# Side-chain swaps in a minibinder against ribosomal protein bL17

The target, bacterial large ribosomal subunit protein bL17: MRHRKKTKSLGRKKGQRKQLLRNLAESLIIEESIKTTQAKAKELQKFIEPLITQSKEGDKNAERYLFSELGDKSEAVEKLIDDLGHRFEERPGGYTRIIKLTARDSDGAERALIEFVE

The starting design, a 90-residue minibinder: DFEEHLQFIAEQGLKTGQKEQFFNVFLFHVRLFLVDDDDDEDYEEEIENPDPEVEALARRYFNLFLAAIERGESPDEISERFLEELRRFQ

The site on the target was mostly helical. It included a basic stretch around R17 and K18, a central surface running from A39 through F47 and P50 to Q54, and a flank bearing R64, Y65 and E69. The binder faced it with its first three helices and the loop joining helices 2 and 3.

All structures and binding effects described here were computed, not measured. Each variant made one swap in the incumbent, the best binder so far, and was compared with it.

## Helix 1 along the target's flank

With F8T, predicted affinity fell. In helix 1 of the binder, F8 had rested against target R64 and Y65, whereas threonine held no consistent contact. A short, branched side chain probably could not span the gap that the aromatic ring had filled.

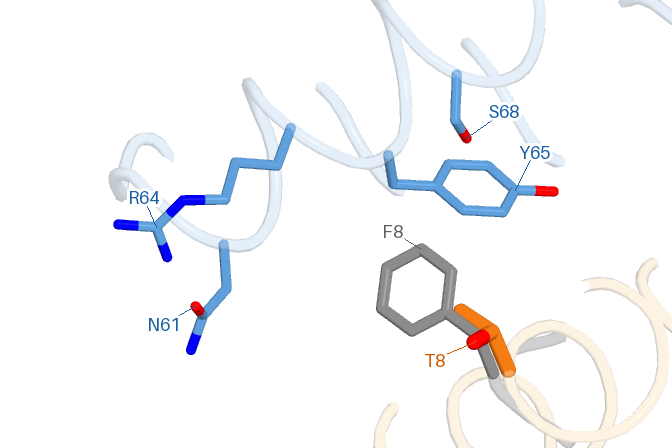
The F8T swap near target N61, R64, Y65 and S68, with the old side chain gray, the new one orange and target residues blue. Dashes in these pictures mark polar contacts in a single prediction; a bond that most other predictions lack is treated as absent in the text.

Q12M was predicted to impair binding. Binder Q12 had hydrogen-bonded to target Q54; methionine instead packed against Q54 and Y65. The pose shifted, and contacts disappeared elsewhere, including a hydrogen bond from binder Q21 to the backbone of target P92. Nonpolar packing seemed a poor trade for a polar contact that may have helped position the helix.

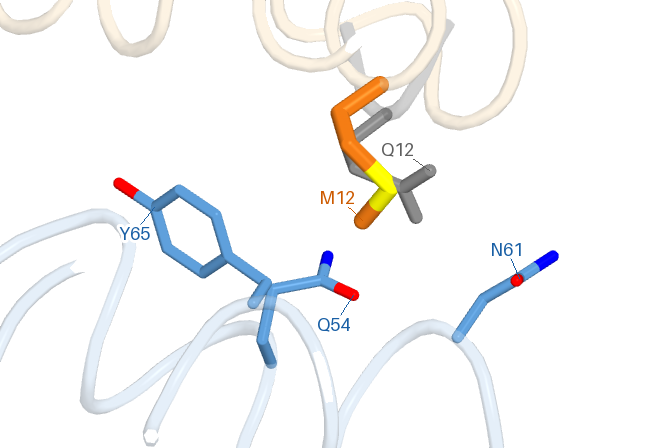
The Q12M swap beside target Q54, N61 and Y65.

Predicted affinity dropped with T16H. Threonine, late in helix 1, had leaned on target T53. Histidine kept that contact, reached target E57 and hydrogen-bonded to Q54. These additions did not explain the decline, a reminder that more contacts need not mean a better design. The starting design remained the incumbent.

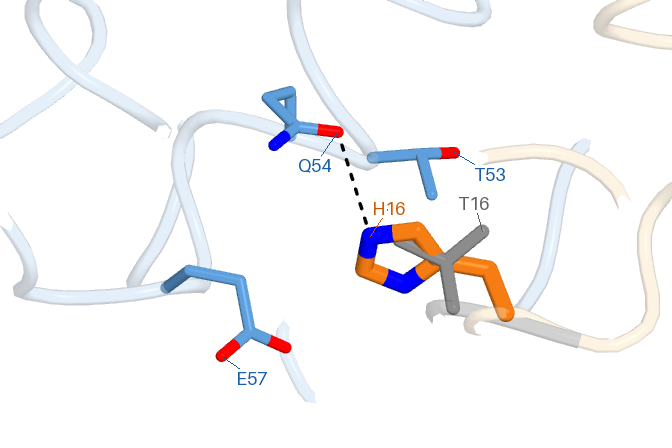
The T16H swap with target T53, Q54 and E57.

## The loop and the end of helix 2

D36P was predicted to improve binding, and this variant became the incumbent. The loop aspartate had only grazed target K5, K6, T7 and R17, and proline merely brushed R17. Elsewhere, binder H29 gained packing against target E69. Because proline restricts the backbone, the benefit may have come from the loop's shape more than from direct contact.

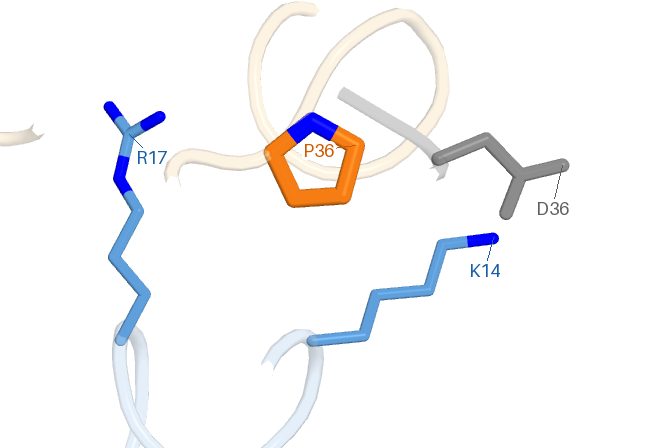
The D36P swap near target K14 and R17, with the old binder laid onto the new pose.

F33H lowered predicted affinity. At this position near the end of helix 2, both rings made only glancing contact with target K14, so the contacts offered no explanation. The more polar histidine may have supported the binder's own fold less well.

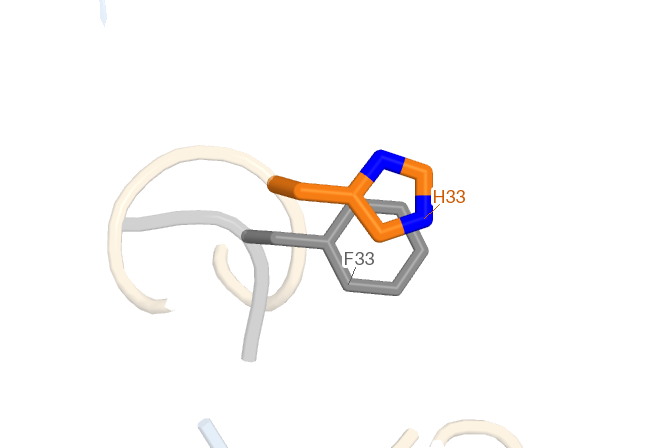
The F33H swap, with no target residue near enough to be drawn.

With H29W, predicted affinity fell sharply. Like histidine, tryptophan lay against target K18 and E69 and hydrogen-bonded to E69, as both rings can through an NH group. Binder H5 and Q18 even gained packing. The contacts left the loss unexplained, although the larger double ring may have been hard to accommodate.

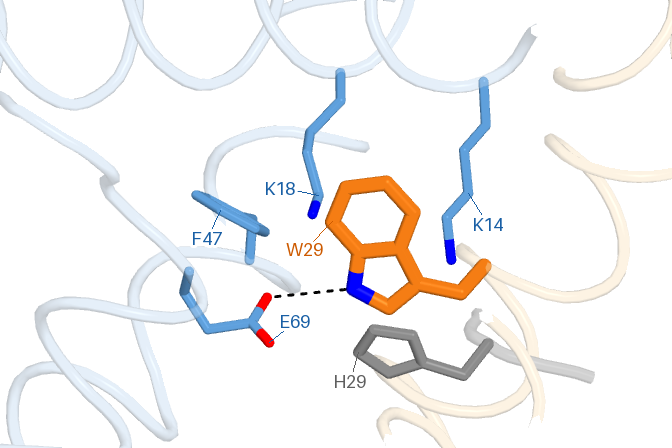
The H29W swap among target K14, K18, F47 and E69.

## Helix 2 on the central surface

F22M was predicted to impair binding severely. The binder's phenylalanine had sat against target P50, Q54 and Y65. With methionine, the complex could not be modelled with confidence, so its contacts could not be interpreted. A rigid, flat ring plausibly seated helix 2 in a way that a flexible chain could not.

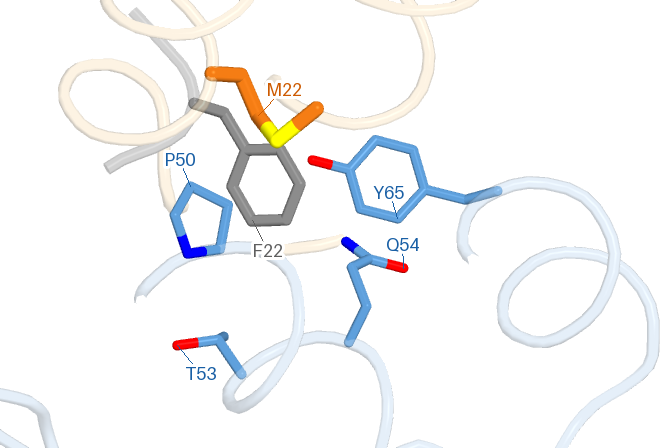
The F22M swap with target P50, T53, Q54 and Y65.

Predicted affinity declined with N24W. Asparagine had touched target K46, while tryptophan spread across E43, K46 and F47. Binder Q18 gained packing against target T53, but binder H29 lost its packing against E69. The added bulk may have disturbed the fit farther along the helix.

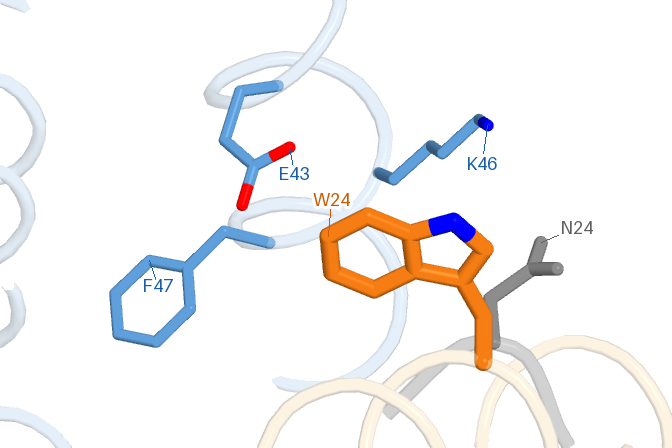
The N24W swap beside target E43, K46 and F47.

## Helix 1 near target Y65 and E69

H5N caused a large fall in predicted affinity. Histidine had hydrogen-bonded to target E69, whereas asparagine only skimmed S68 and E69. Binder F8 also lost its packing against target R64. Asparagine can donate hydrogen bonds too, but it was probably too short to make this one.

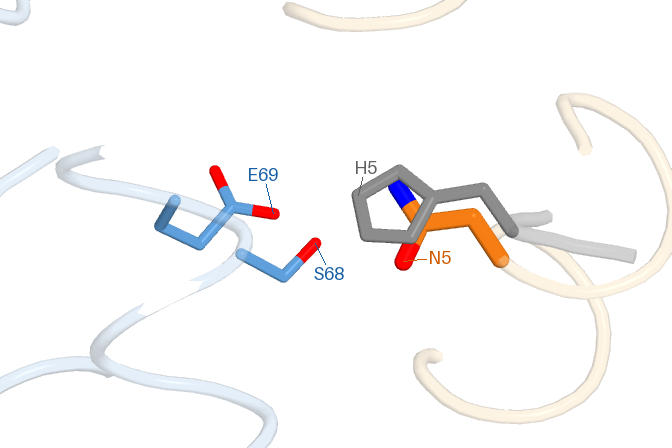
The H5N swap near target S68 and E69.

F8E was predicted to impair binding greatly. The ring's packing against target R64 and Y65 dwindled to faint contact, and glutamate formed no salt bridge with R64 despite their opposite charges. Binder K15 also lost its salt bridge to target D59. Together with F8T, this suggested that the position needed a broad nonpolar face.

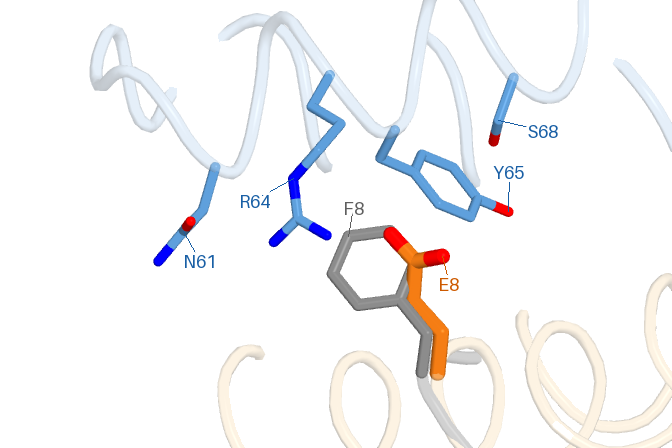
The F8E swap with target N61, R64, Y65 and S68.

With I9T, predicted affinity dropped steeply. Isoleucine had made only marginal contact with target Y65 and E69, and threonine with Y65 alone. Although binder H5 and Q18 gained packing, binder F8 lost target R64 and binder F22 lost target Q54. I9 may therefore have worked indirectly, bracing those two rings. The incumbent still carried only D36P.

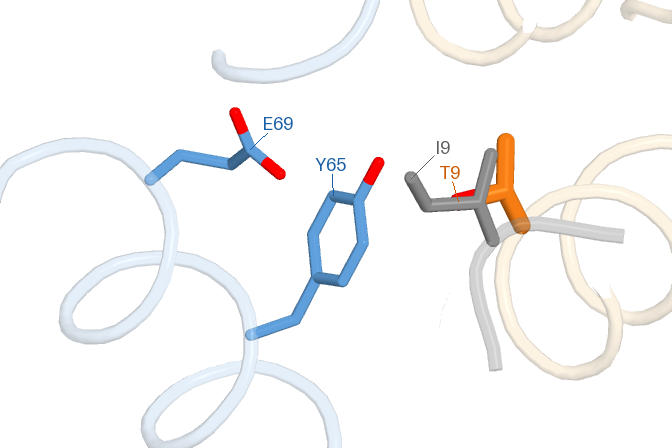
The I9T swap beside target Y65 and E69.

## Helix 2 against target F47

F28I raised predicted affinity substantially and joined D36P in the incumbent. Phenylalanine had pressed against target L21 and F47. Isoleucine gave up L21 and settled against E43, K46 and F47, while binder D37 gained packing against target G15. A compact, branched hydrophobe apparently suited the surface formed by the F47 ring and the carbon chains of its charged neighbours. The gain came even though binder E48 now lay near the similarly charged target E110.

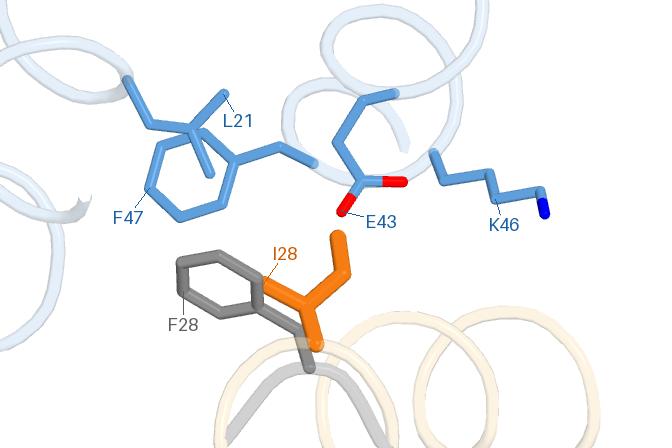
The F28I swap among target L21, E43, K46 and F47.

## The loop beside target Q16

D37Q left predicted affinity essentially unchanged, and the incumbent kept its aspartate. That residue had lain against target G15 and Q16 and hydrogen-bonded to the Q16 backbone; glutamine only brushed K13. Binder D39 also lost a backbone hydrogen bond to target R17, while the like-charge pairing of binder E48 and target E110 disappeared. Either these contacts mattered little or the changes offset one another.

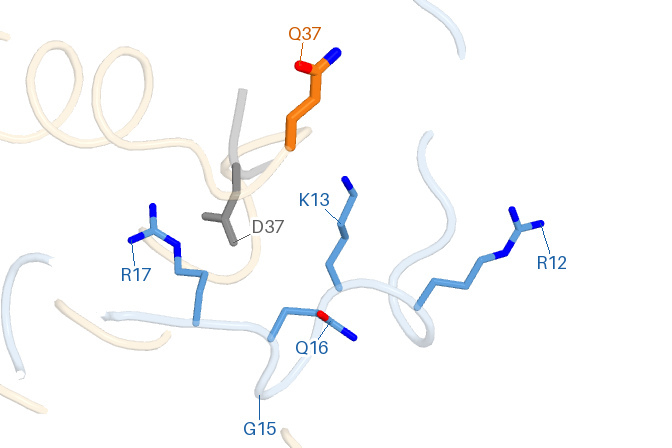
The D37Q swap near target R12, K13, G15, Q16 and R17.

## The target-facing side of helix 2

Q21A was predicted to impair binding. Early in helix 2, glutamine had packed against target E49 and hydrogen-bonded to both T53 and the P92 backbone. Alanine scarcely reached target P50, and the pose moved. Binder Q18 took up a hydrogen bond to the P92 backbone, but this apparently did not replace glutamine's bridge between a target helix and loop.

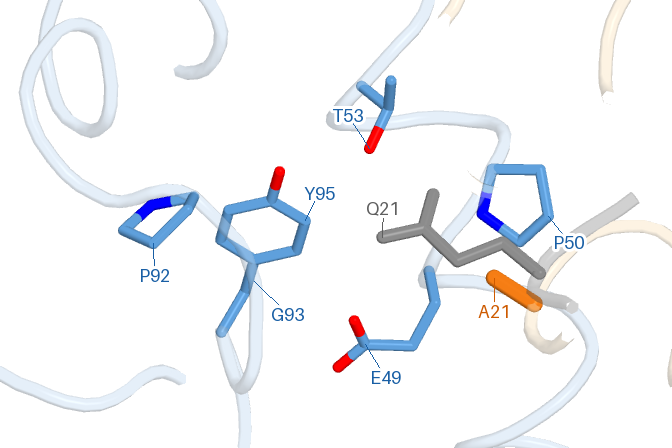
The Q21A swap with target E49, P50, T53, P92, G93 and Y95.

Predicted affinity fell a long way with Q21R. Arginine formed a salt bridge with target E49 but lost both of glutamine's hydrogen bonds, even as binder Q18 gained one to target T53. Since alanine had also done worse, glutamine's particular reach and amide geometry seemed to matter more than complementary charge.

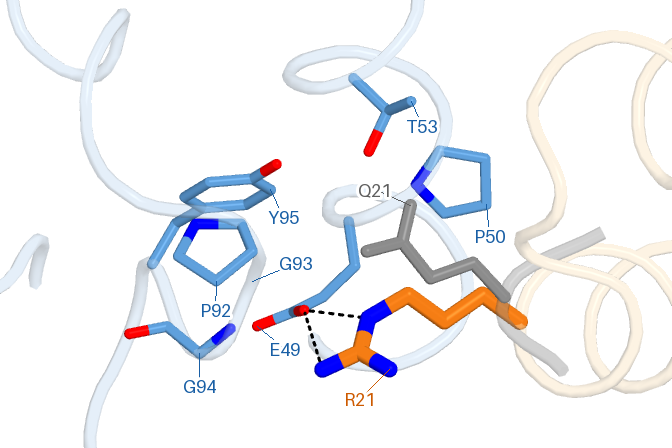
The Q21R swap with target E49, P50, T53, P92, G93, G94 and Y95.

I28Y reduced predicted affinity, so isoleucine stayed. Tyrosine abandoned target E43 and K46 for the L21 and F47 pairing seen with phenylalanine. The pose shifted, binder L32 lost its packing against target K18, and the loop lost contacts with target G15 and R17. Both aromatic residues ranked below isoleucine, suggesting that a ring here seated the helix less well.

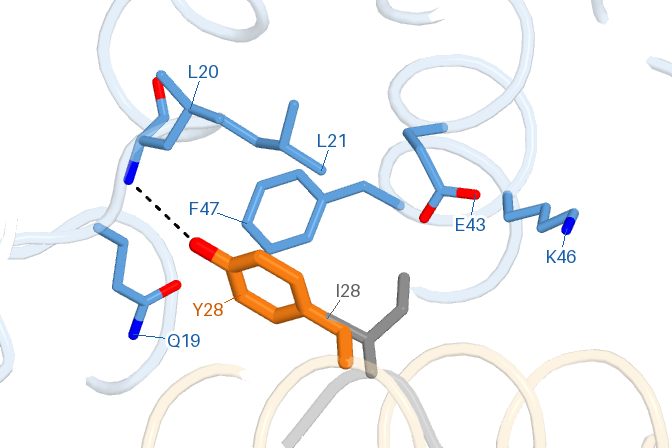
The I28Y swap among target Q19, L20, L21, E43, K46 and F47.

## The loop leading into helix 3

With D38G, predicted affinity rose, and the swap entered the incumbent. Aspartate had made only slight contact with target S9 and R12, as glycine did with Q16 and R17. The larger changes lay nearby: binder P36 gained a backbone-to-backbone hydrogen bond with target R17, and binder D40 and E48 formed salt bridges with target K40 and K42, respectively. Some contacts were lost, including hydrogen bonds from binder D39 to target R17 and from binder Y43 to target E43. Glycine's backbone freedom probably let the loop and helix 3 settle into a better overall arrangement.

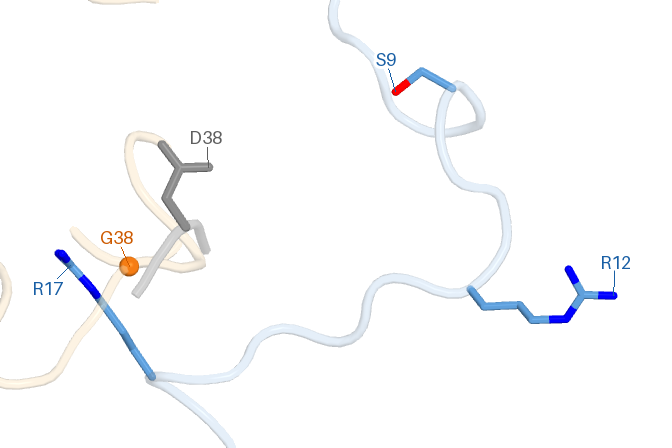
The D38G swap near target S9, R12 and R17.

## The whole interface

The best design combined F28I, D36P and D38G. Its predicted affinity was far above that of the start, and its interface was modelled with confidence.

Its sequence: DFEEHLQFIAEQGLKTGQKEQFFNVFLIHVRLFLVPDGDDEDYEEEIENPDPEVEALARRYFNLFLAAIERGESPDEISERFLEELRRFQ

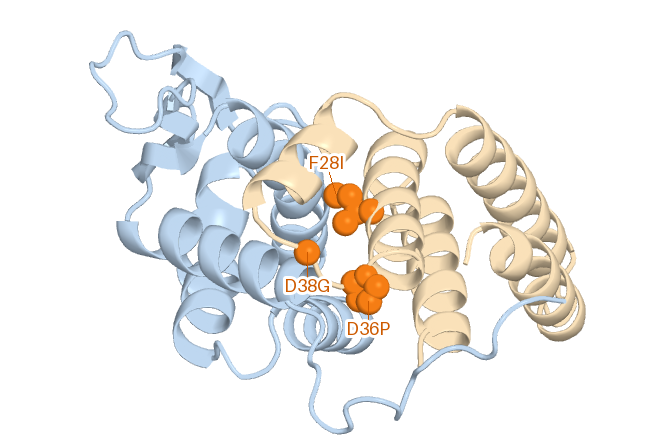
The final complex, with the target pale blue, the binder pale orange and the side chains that differ from the start shown as orange spheres.

The predictions favored a nonpolar centre with carefully matched shapes: binder F8 against target R64 and Y65, binder F22 against target P50, Q54 and Y65, and a compact isoleucine at 28 against target E43, K46 and F47. Binder I9 and F33 were preferred to the more polar replacements tried, despite having little direct contact.

Around that centre, they favored hydrogen-bonding side chains of suitable size: binder H5 and H29 for target E69, binder Q12 for target Q54, and binder Q21 for target T53 and the P92 backbone. In the binder's loop, proline at 36 and glycine at 38 did better than aspartate, even beside a basic stretch of the target, while acidic residues in helix 3 paired with target R17, K40 and K42.

The predictions argued against extra bulk at binder positions 16, 24 and 29, aromatic rings at 28, removing the rings at 8 and 22, and trading the glutamine hydrogen bonds for nonpolar packing or a salt bridge.